A protein surface that mixes exposed nonpolar groups with charges of both signs poses an awkward chemical problem. A binder has to cover the nonpolar parts while finding partners for the polar groups it takes away from water, or else leave those groups wet. The site considered here, made of strands with neighbouring loops and helices, is such a surface. It belongs to a nitroimidazole reductase NimA-like FMN-containing flavoprotein from Actinomycetes, a member of the pyridoxamine 5'-phosphate oxidase superfamily.

Target sequence, possibly one domain of the protein: MTQEILDQRAAAVIEANKYLTLGTVDAAGLPWVTPVYFTPDGHDAFYWASSPDAAHSRNLTARPDVSIAIFDSSVPIGGGSAVYFRAYATEVPADELERCASVFAARFPELRSYTAAELSGASELRLYQAKPTEHWLMVRGSDPDYGTGTDSRHPVWPRG

The starting design was an 88-residue minibinder that met the site with two helices: SNLDLSGLSKEELEELLATLDAMFEAAKAVLKVINEEIEALEEELEEDPDNEEIKEAIEELEAQRAAVHAYMKSVVMSEQDVIKELRQ

Folding the sequences together gives this model.
């Protein structure tokens, strides 16, 4: 019951934000971060489109373990919320590409939709997915139900 | 990463990818249970911070968690190999 509220708060943060910040590890073992437009597919995957030649695309292809943060940086200081993930990322496989591209296109109808053909082959873009394995909600120390006086992370399973 | 995929048809590669995805999801479920157990023990430890038995139980679960992550990474590396082969 209490866990359901935290899960719902995490889902709300995911749905309210258009960007995720993707953390990858480069060939030297150093951290790399990249904001990307994303679409959730339930709470089991996140999609974004990028060049396969981009640093973050090369990084995740060599090492698929990634991290993700989603938050609204425009809110007043002290009013923020965030969700954090540990995930594994791959290119979306060819046999799933039409379905996943349709899901990706549906979230932002004001943007030009990419067809599966535009996300494959000789194209400059590919569709990528992250499959989260762990999720956390940031809870402010002042939160009336869960706050302990300092900001903290709580495991969650967001619901859509 | 060292999978020999050269003899597989498109349909066999798609079936393998589905199997790897099922293995990933099963491991994710195990990971969830481990994390729930750690959280419960951490709550107990807050009320009894010098309890070495709780600390040792958490350490054992953390080792199990690391093993599950290593397995999941191996599964995803295999998925990347299959995805590359299917890209033809």

All structures and binding outcomes described here were computed, and none was measured. Each step made one substitution in the baseline, the best design up to that point.

## Step 1: K73→M

The substitution K73→M, in the binder's second helix, was predicted to strengthen binding. The lysine had formed a salt bridge with target D65 and rested against target Y88, but its positive charge also lay near that of target R63. Methionine stayed against Y88 and made close contact with target P64 and D65.

Methionine has much of lysine's reach and flexibility without the charge. Relief from repulsion and better cover for the proline ring probably outweighed the lost salt bridge. M73 was carried forward.

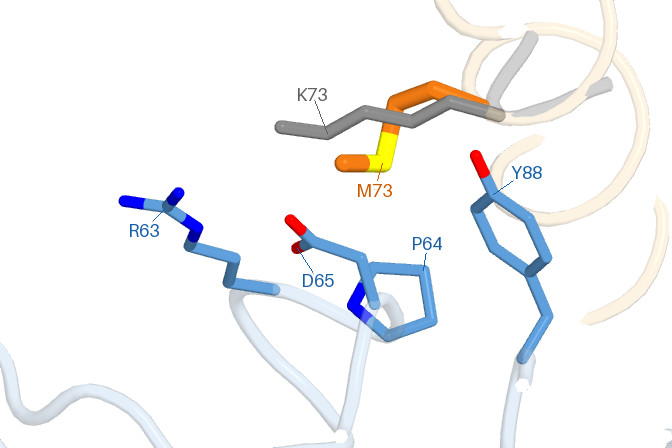
Binder substitution K73→M beside target R63, P64, D65 and Y88, with the old side chain in gray, the new one in orange and target residues in blue. In every panel, a dashed line is a polar contact in that particular model; the text follows the consensus of the predictions, so the two can differ.

## Step 2: N35→E

With N35→E in the first helix, the design was a poorer predicted binder. Asparagine had made a hydrogen bond to target E134. Glutamate still touched that residue, but now set one negative charge beside another, and binder L31 lost its own contact with E134.

An amide can donate a hydrogen bond to a carboxylate, whereas a second ionized carboxylate cannot. This exchange of attraction for repulsion was the likely cost, and the baseline kept N35.

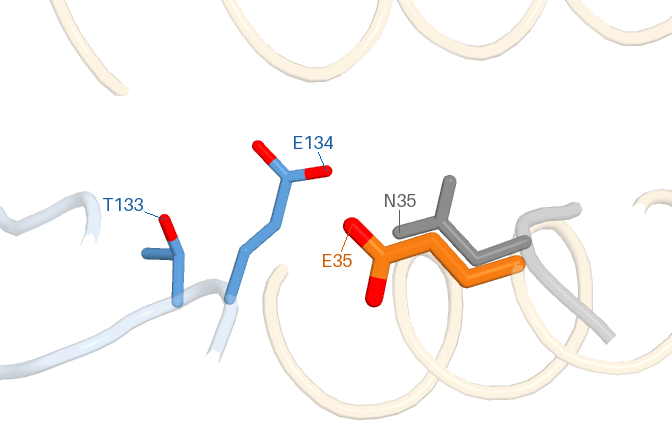
Binder substitution N35→E with target T133 and E134.

## Step 3: N35→L

At the same position, N35→L came out ahead in the prediction. Leucine gave up the hydrogen bond and simply lay against target E134. Meanwhile R65, on the binder's second helix, gained a salt bridge to E134, although it also came near the like charge of target R86. Binder L31 lost contact with E134, and binder E79 lost its salt bridge to target K131.

One reading is that leucine supplied nonpolar contact while leaving the carboxylate free to pair with arginine. A substitution may thus act partly through other residues. L35 joined M73 in the baseline.

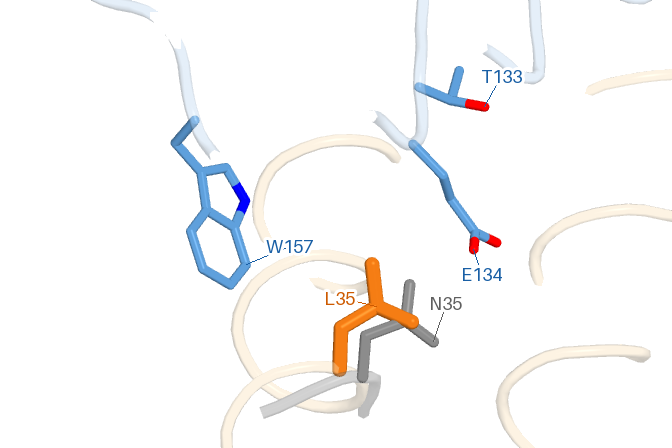
Binder substitution N35→L with target T133, E134 and W157.

## Step 4: V76→A

Shortening a second-helix side chain by V76→A was predicted to weaken binding. Alanine touched target P64 and Y88, as valine had, but offered less nonpolar surface. Nearby, binder Q80 lost its contact with P64 and its hydrogen bond to the backbone of target L60, while farther off binder E14 no longer lay against target D95.

The salt bridge from binder E79 to target K131 returned, and binder I83 reached target E91, but these gains did not compensate. Valine's bulk seems to have helped seat this part of the helix, and V76 stayed.

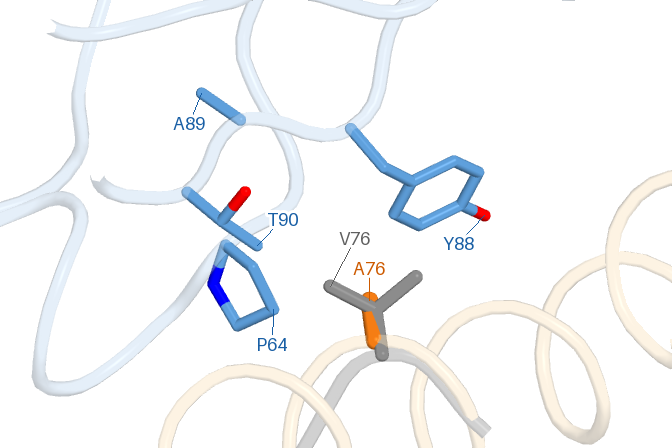
Binder substitution V76→A with target P64, Y88, A89 and T90.

## Step 5: L31→Y

The first-helix substitution L31→Y came out behind in the prediction. Leucine had sat against target T133. Tyrosine preserved that contact and extended to target E134, forming a hydrogen bond with it. However, binder H69 lost its hydrogen bond to E134 and a backbone hydrogen bond with target Y88, settling against target D65 and Y88 instead.

The larger side chain apparently won its new bond at the expense of a better existing arrangement. The baseline retained L31.

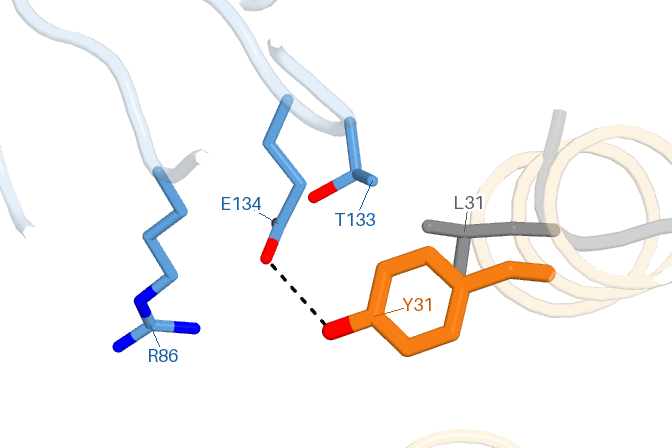
Binder substitution L31→Y with target R86, T133 and E134.

## Step 6: E14→M

Predicted binding was essentially unchanged by E14→M, near the start of the first helix. Glutamate had lain against target D95, placing like charges together. Methionine maintained the contact and removed the repulsion.

That might have been expected to help, but charges at the rim of an interface are often screened by water, so this pair may have cost little. E14 remained.

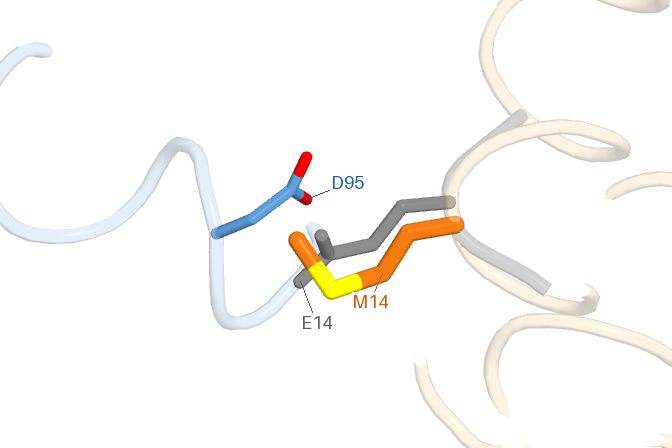
Binder substitution E14→M with target D95.

## Step 7: L31→R

The design carrying L31→R was a far poorer predicted binder. Arginine kept the contact with target T133, formed a salt bridge with target E134 and made a hydrogen bond to target Y88. It also approached the positive charge of target R86. As with tyrosine, binder H69 lost its hydrogen bond to E134 and its backbone hydrogen bond with Y88, and in both variants binder F24 parted from T133.

Both larger, more polar replacements therefore disturbed the same neighbours, suggesting that this position had little room to spare. Repulsion from R86 may explain arginine's heavier penalty. Leucine was again retained.

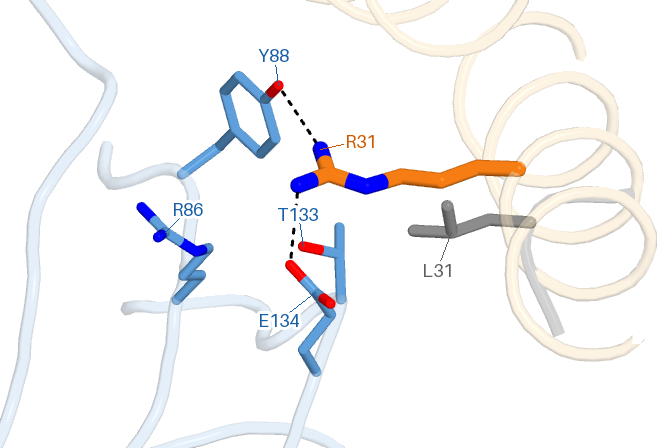
Binder substitution L31→R with target R86, Y88, T133 and E134.

## Step 8: Q80→L

In the second helix, Q80→L was predicted to weaken binding. Glutamine had donated a hydrogen bond to the backbone of target L60 while lying against target T61, P64 and T90. Leucine kept only the contacts with P64 and T90, and binder I83 lost touch with T90.

Exposed backbone carbonyls need a donor, whether from protein or water. A bulky nonpolar group may have hindered their access to water while offering nothing in return. Q80 stayed in the baseline.

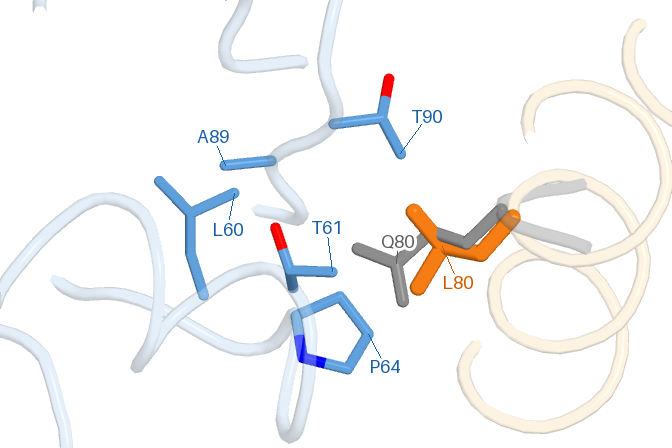
Binder substitution Q80→L with target L60, T61, P64, A89 and T90.

## Step 9: R87→N

Near the end of the second helix, R87→N gave a better predicted binder. Arginine had lain along target E91 and formed a salt bridge with it. Asparagine held E91 through a hydrogen bond, made further hydrogen bonds to the backbone of target V92 and A94, and fitted against target P93 and A94. Binder I83 also gained contact with E91.

A short amide can both donate and accept hydrogen bonds, and it loses less freedom than arginine when held in place. These properties plausibly suited the exposed backbone here. N87 was carried forward with L35 and M73.

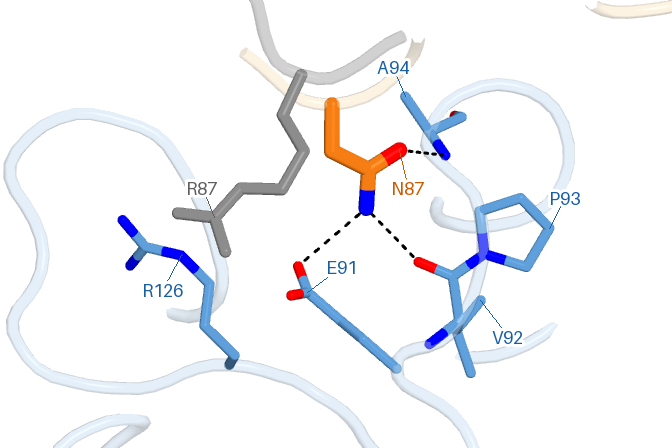
Binder substitution R87→N with target E91, V92, P93, A94 and R126.

## Step 10: K28→V

The substitution K28→V, in the first helix, came out far behind in the prediction. Lysine had reached the backbone of target P132 with a hydrogen bond; its salt bridge to target D44, seen in the starting design, was already absent from this baseline. Valine only grazed target T133, although binder L31 regained contact with target E134.

Valine has neither the length nor the donor group to replace that bond, and its β-branched side chain is less favourable in a helix. Either effect could have contributed. K28 was kept.

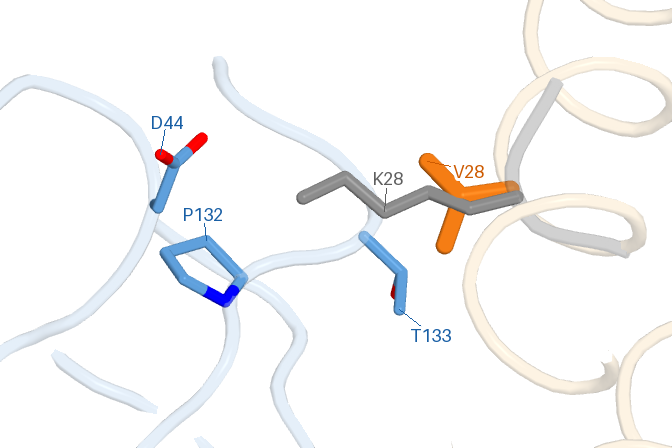
Binder substitution K28→V with target D44, P132 and T133.

## Step 11: F24→I

One helical turn earlier, F24→I was predicted to weaken binding greatly. The phenylalanine ring had spanned target Y88, K131 and T133. Isoleucine reached only Y88, and the binder as a whole took up a different position on the target.

Although both residues are hydrophobic, a compact branched chain cannot reproduce a broad, flat ring. F24 probably helped to fix the binder's orientation, though the shift makes it hard to blame any single lost contact. The baseline was unchanged.

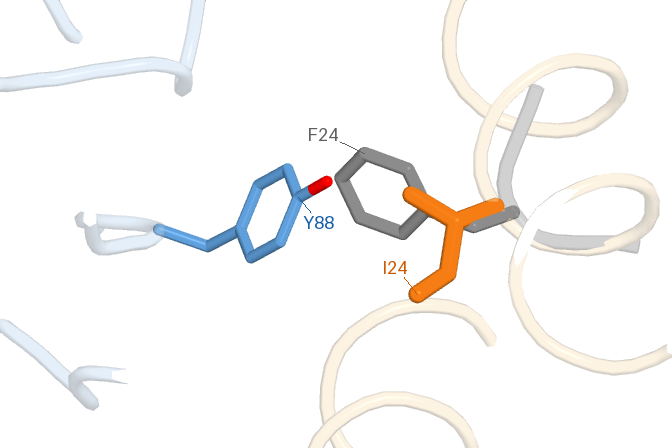
Binder substitution F24→I with target Y88, the old binder superimposed on the new pose.

## Step 12: E39→V

With E39→V, farther along the first helix, the design came out about level in the prediction. Glutamate and valine each rested against target P155, and no other contacts changed.

The proline seemed to be served equally by glutamate's methylene groups and valine's methyl groups, with the charge mattering little. The baseline kept E39.

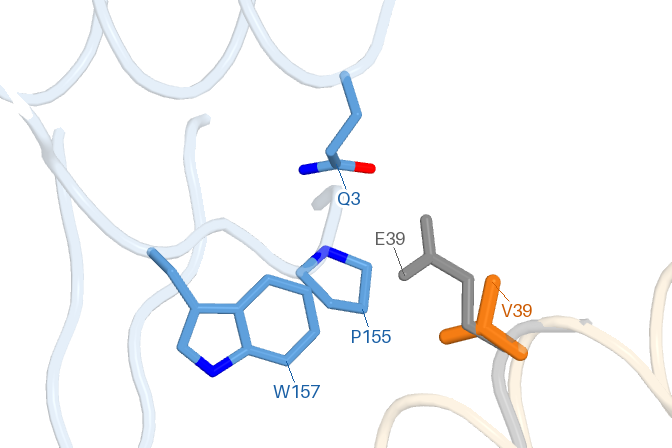
Binder substitution E39→V with target Q3, P155 and W157.

## Step 13: E14→S

The substitution E14→S made no appreciable difference to predicted binding. Serine replaced the like-charge contact with target D95 by a hydrogen bond.

An exposed hydrogen bond competes with water and often brings little net gain. Since acidic, nonpolar and small polar side chains all fared alike, binder position 14 appeared to contribute little. E14 was left in place.

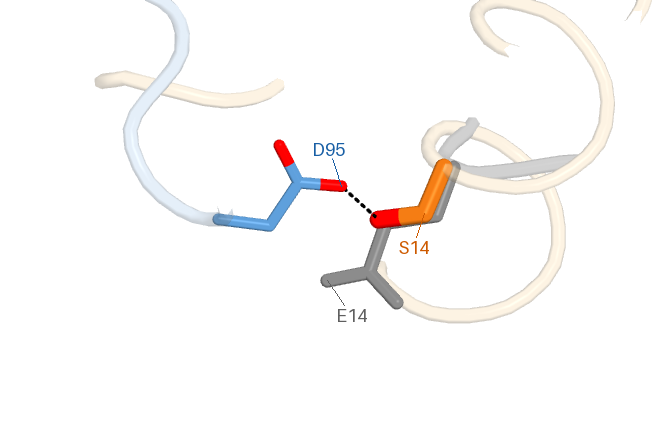
Binder substitution E14→S with target D95.

## Step 14: R65→E

Reversing a charge in the second helix by R65→E produced a far poorer predicted binder. The substitution removed the repulsion from target R86, but replaced the salt bridge to target E134 with a pair of neighbouring negative charges. Binder H69 also lost its hydrogen bond to E134, and a restored salt bridge between binder E79 and target K131 did not make up the difference.

Of the opposite target charges near this position, E134 appeared to dominate. As in step 2, an acid beside it was unfavourable, and R65 remained.

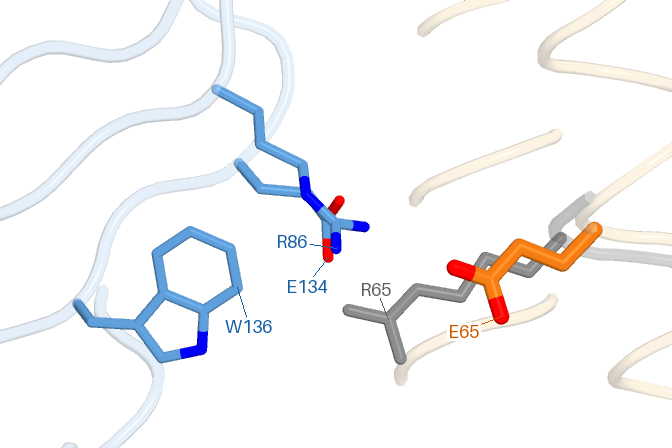
Binder substitution R65→E with target R86, E134 and W136.

## Step 15: Q80→T

The design with Q80→T was about as good a predicted binder as the baseline. Glutamine had by now formed hydrogen bonds to the backbone of target L60 and T61, besides touching target T61, P64 and T90. Threonine merely brushed T61 and T90.

The contacts do not explain why so much could be lost so cheaply. The result does show that the missing hydrogen bond alone was unlikely to account for leucine's penalty in step 8. Perhaps the smaller, polar threonine let water reach the backbone. Q80 was retained.

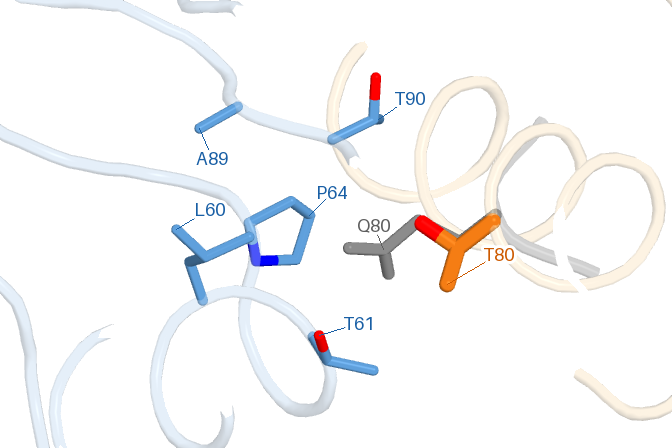
Binder substitution Q80→T with target L60, T61, P64, A89 and T90.

## The resulting design

The best design overall was the baseline established in step 9, carrying N35→L, K73→M and R87→N. It was a far better predicted binder than the starting design, and its interface was modelled with confidence.

Final sequence: SNLDLSGLSKEELEELLATLDAMFEAAKAVLKVILEEIEALEEELEEDPDNEEIKEAIEELEAQRAAVHAYMMSVVMSEQDVIKELNQ

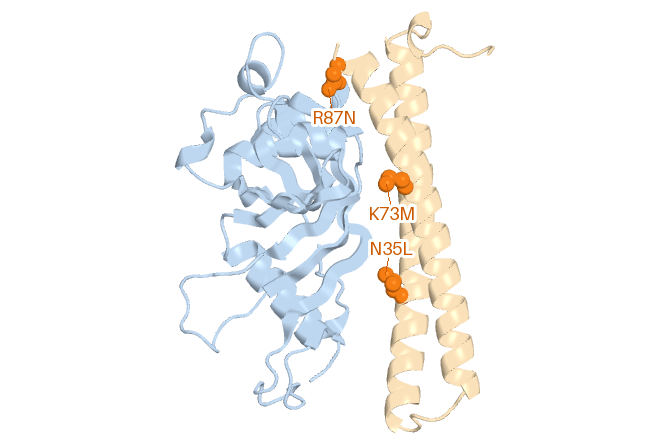
The whole final complex, with the target in pale blue, the binder in pale orange and the side chains that differ from the start as orange spheres.

## What this target asks of a binder

The predictions favoured well-fitted nonpolar side chains over target P64, Y88 and T133: an aromatic ring at binder position 24, leucine at 31, methionine at 73 and valine at 76. Around target E134, they favoured leucine at binder position 35, with binder R65 and H69 as polar partners, although H69 itself was never varied. Exposed target backbone was best met by a long donor, lysine, at binder position 28 and a short amide, asparagine, at 87.

Binder positions 14 and 39 tolerated the replacements tried, and position 80 accepted glutamine or threonine more readily than leucine. On this computed evidence, the binder should avoid acids at 35 or 65, larger polar residues at 31, and side chains that give up the ring at 24, the reach at 28 or the bulk at 76.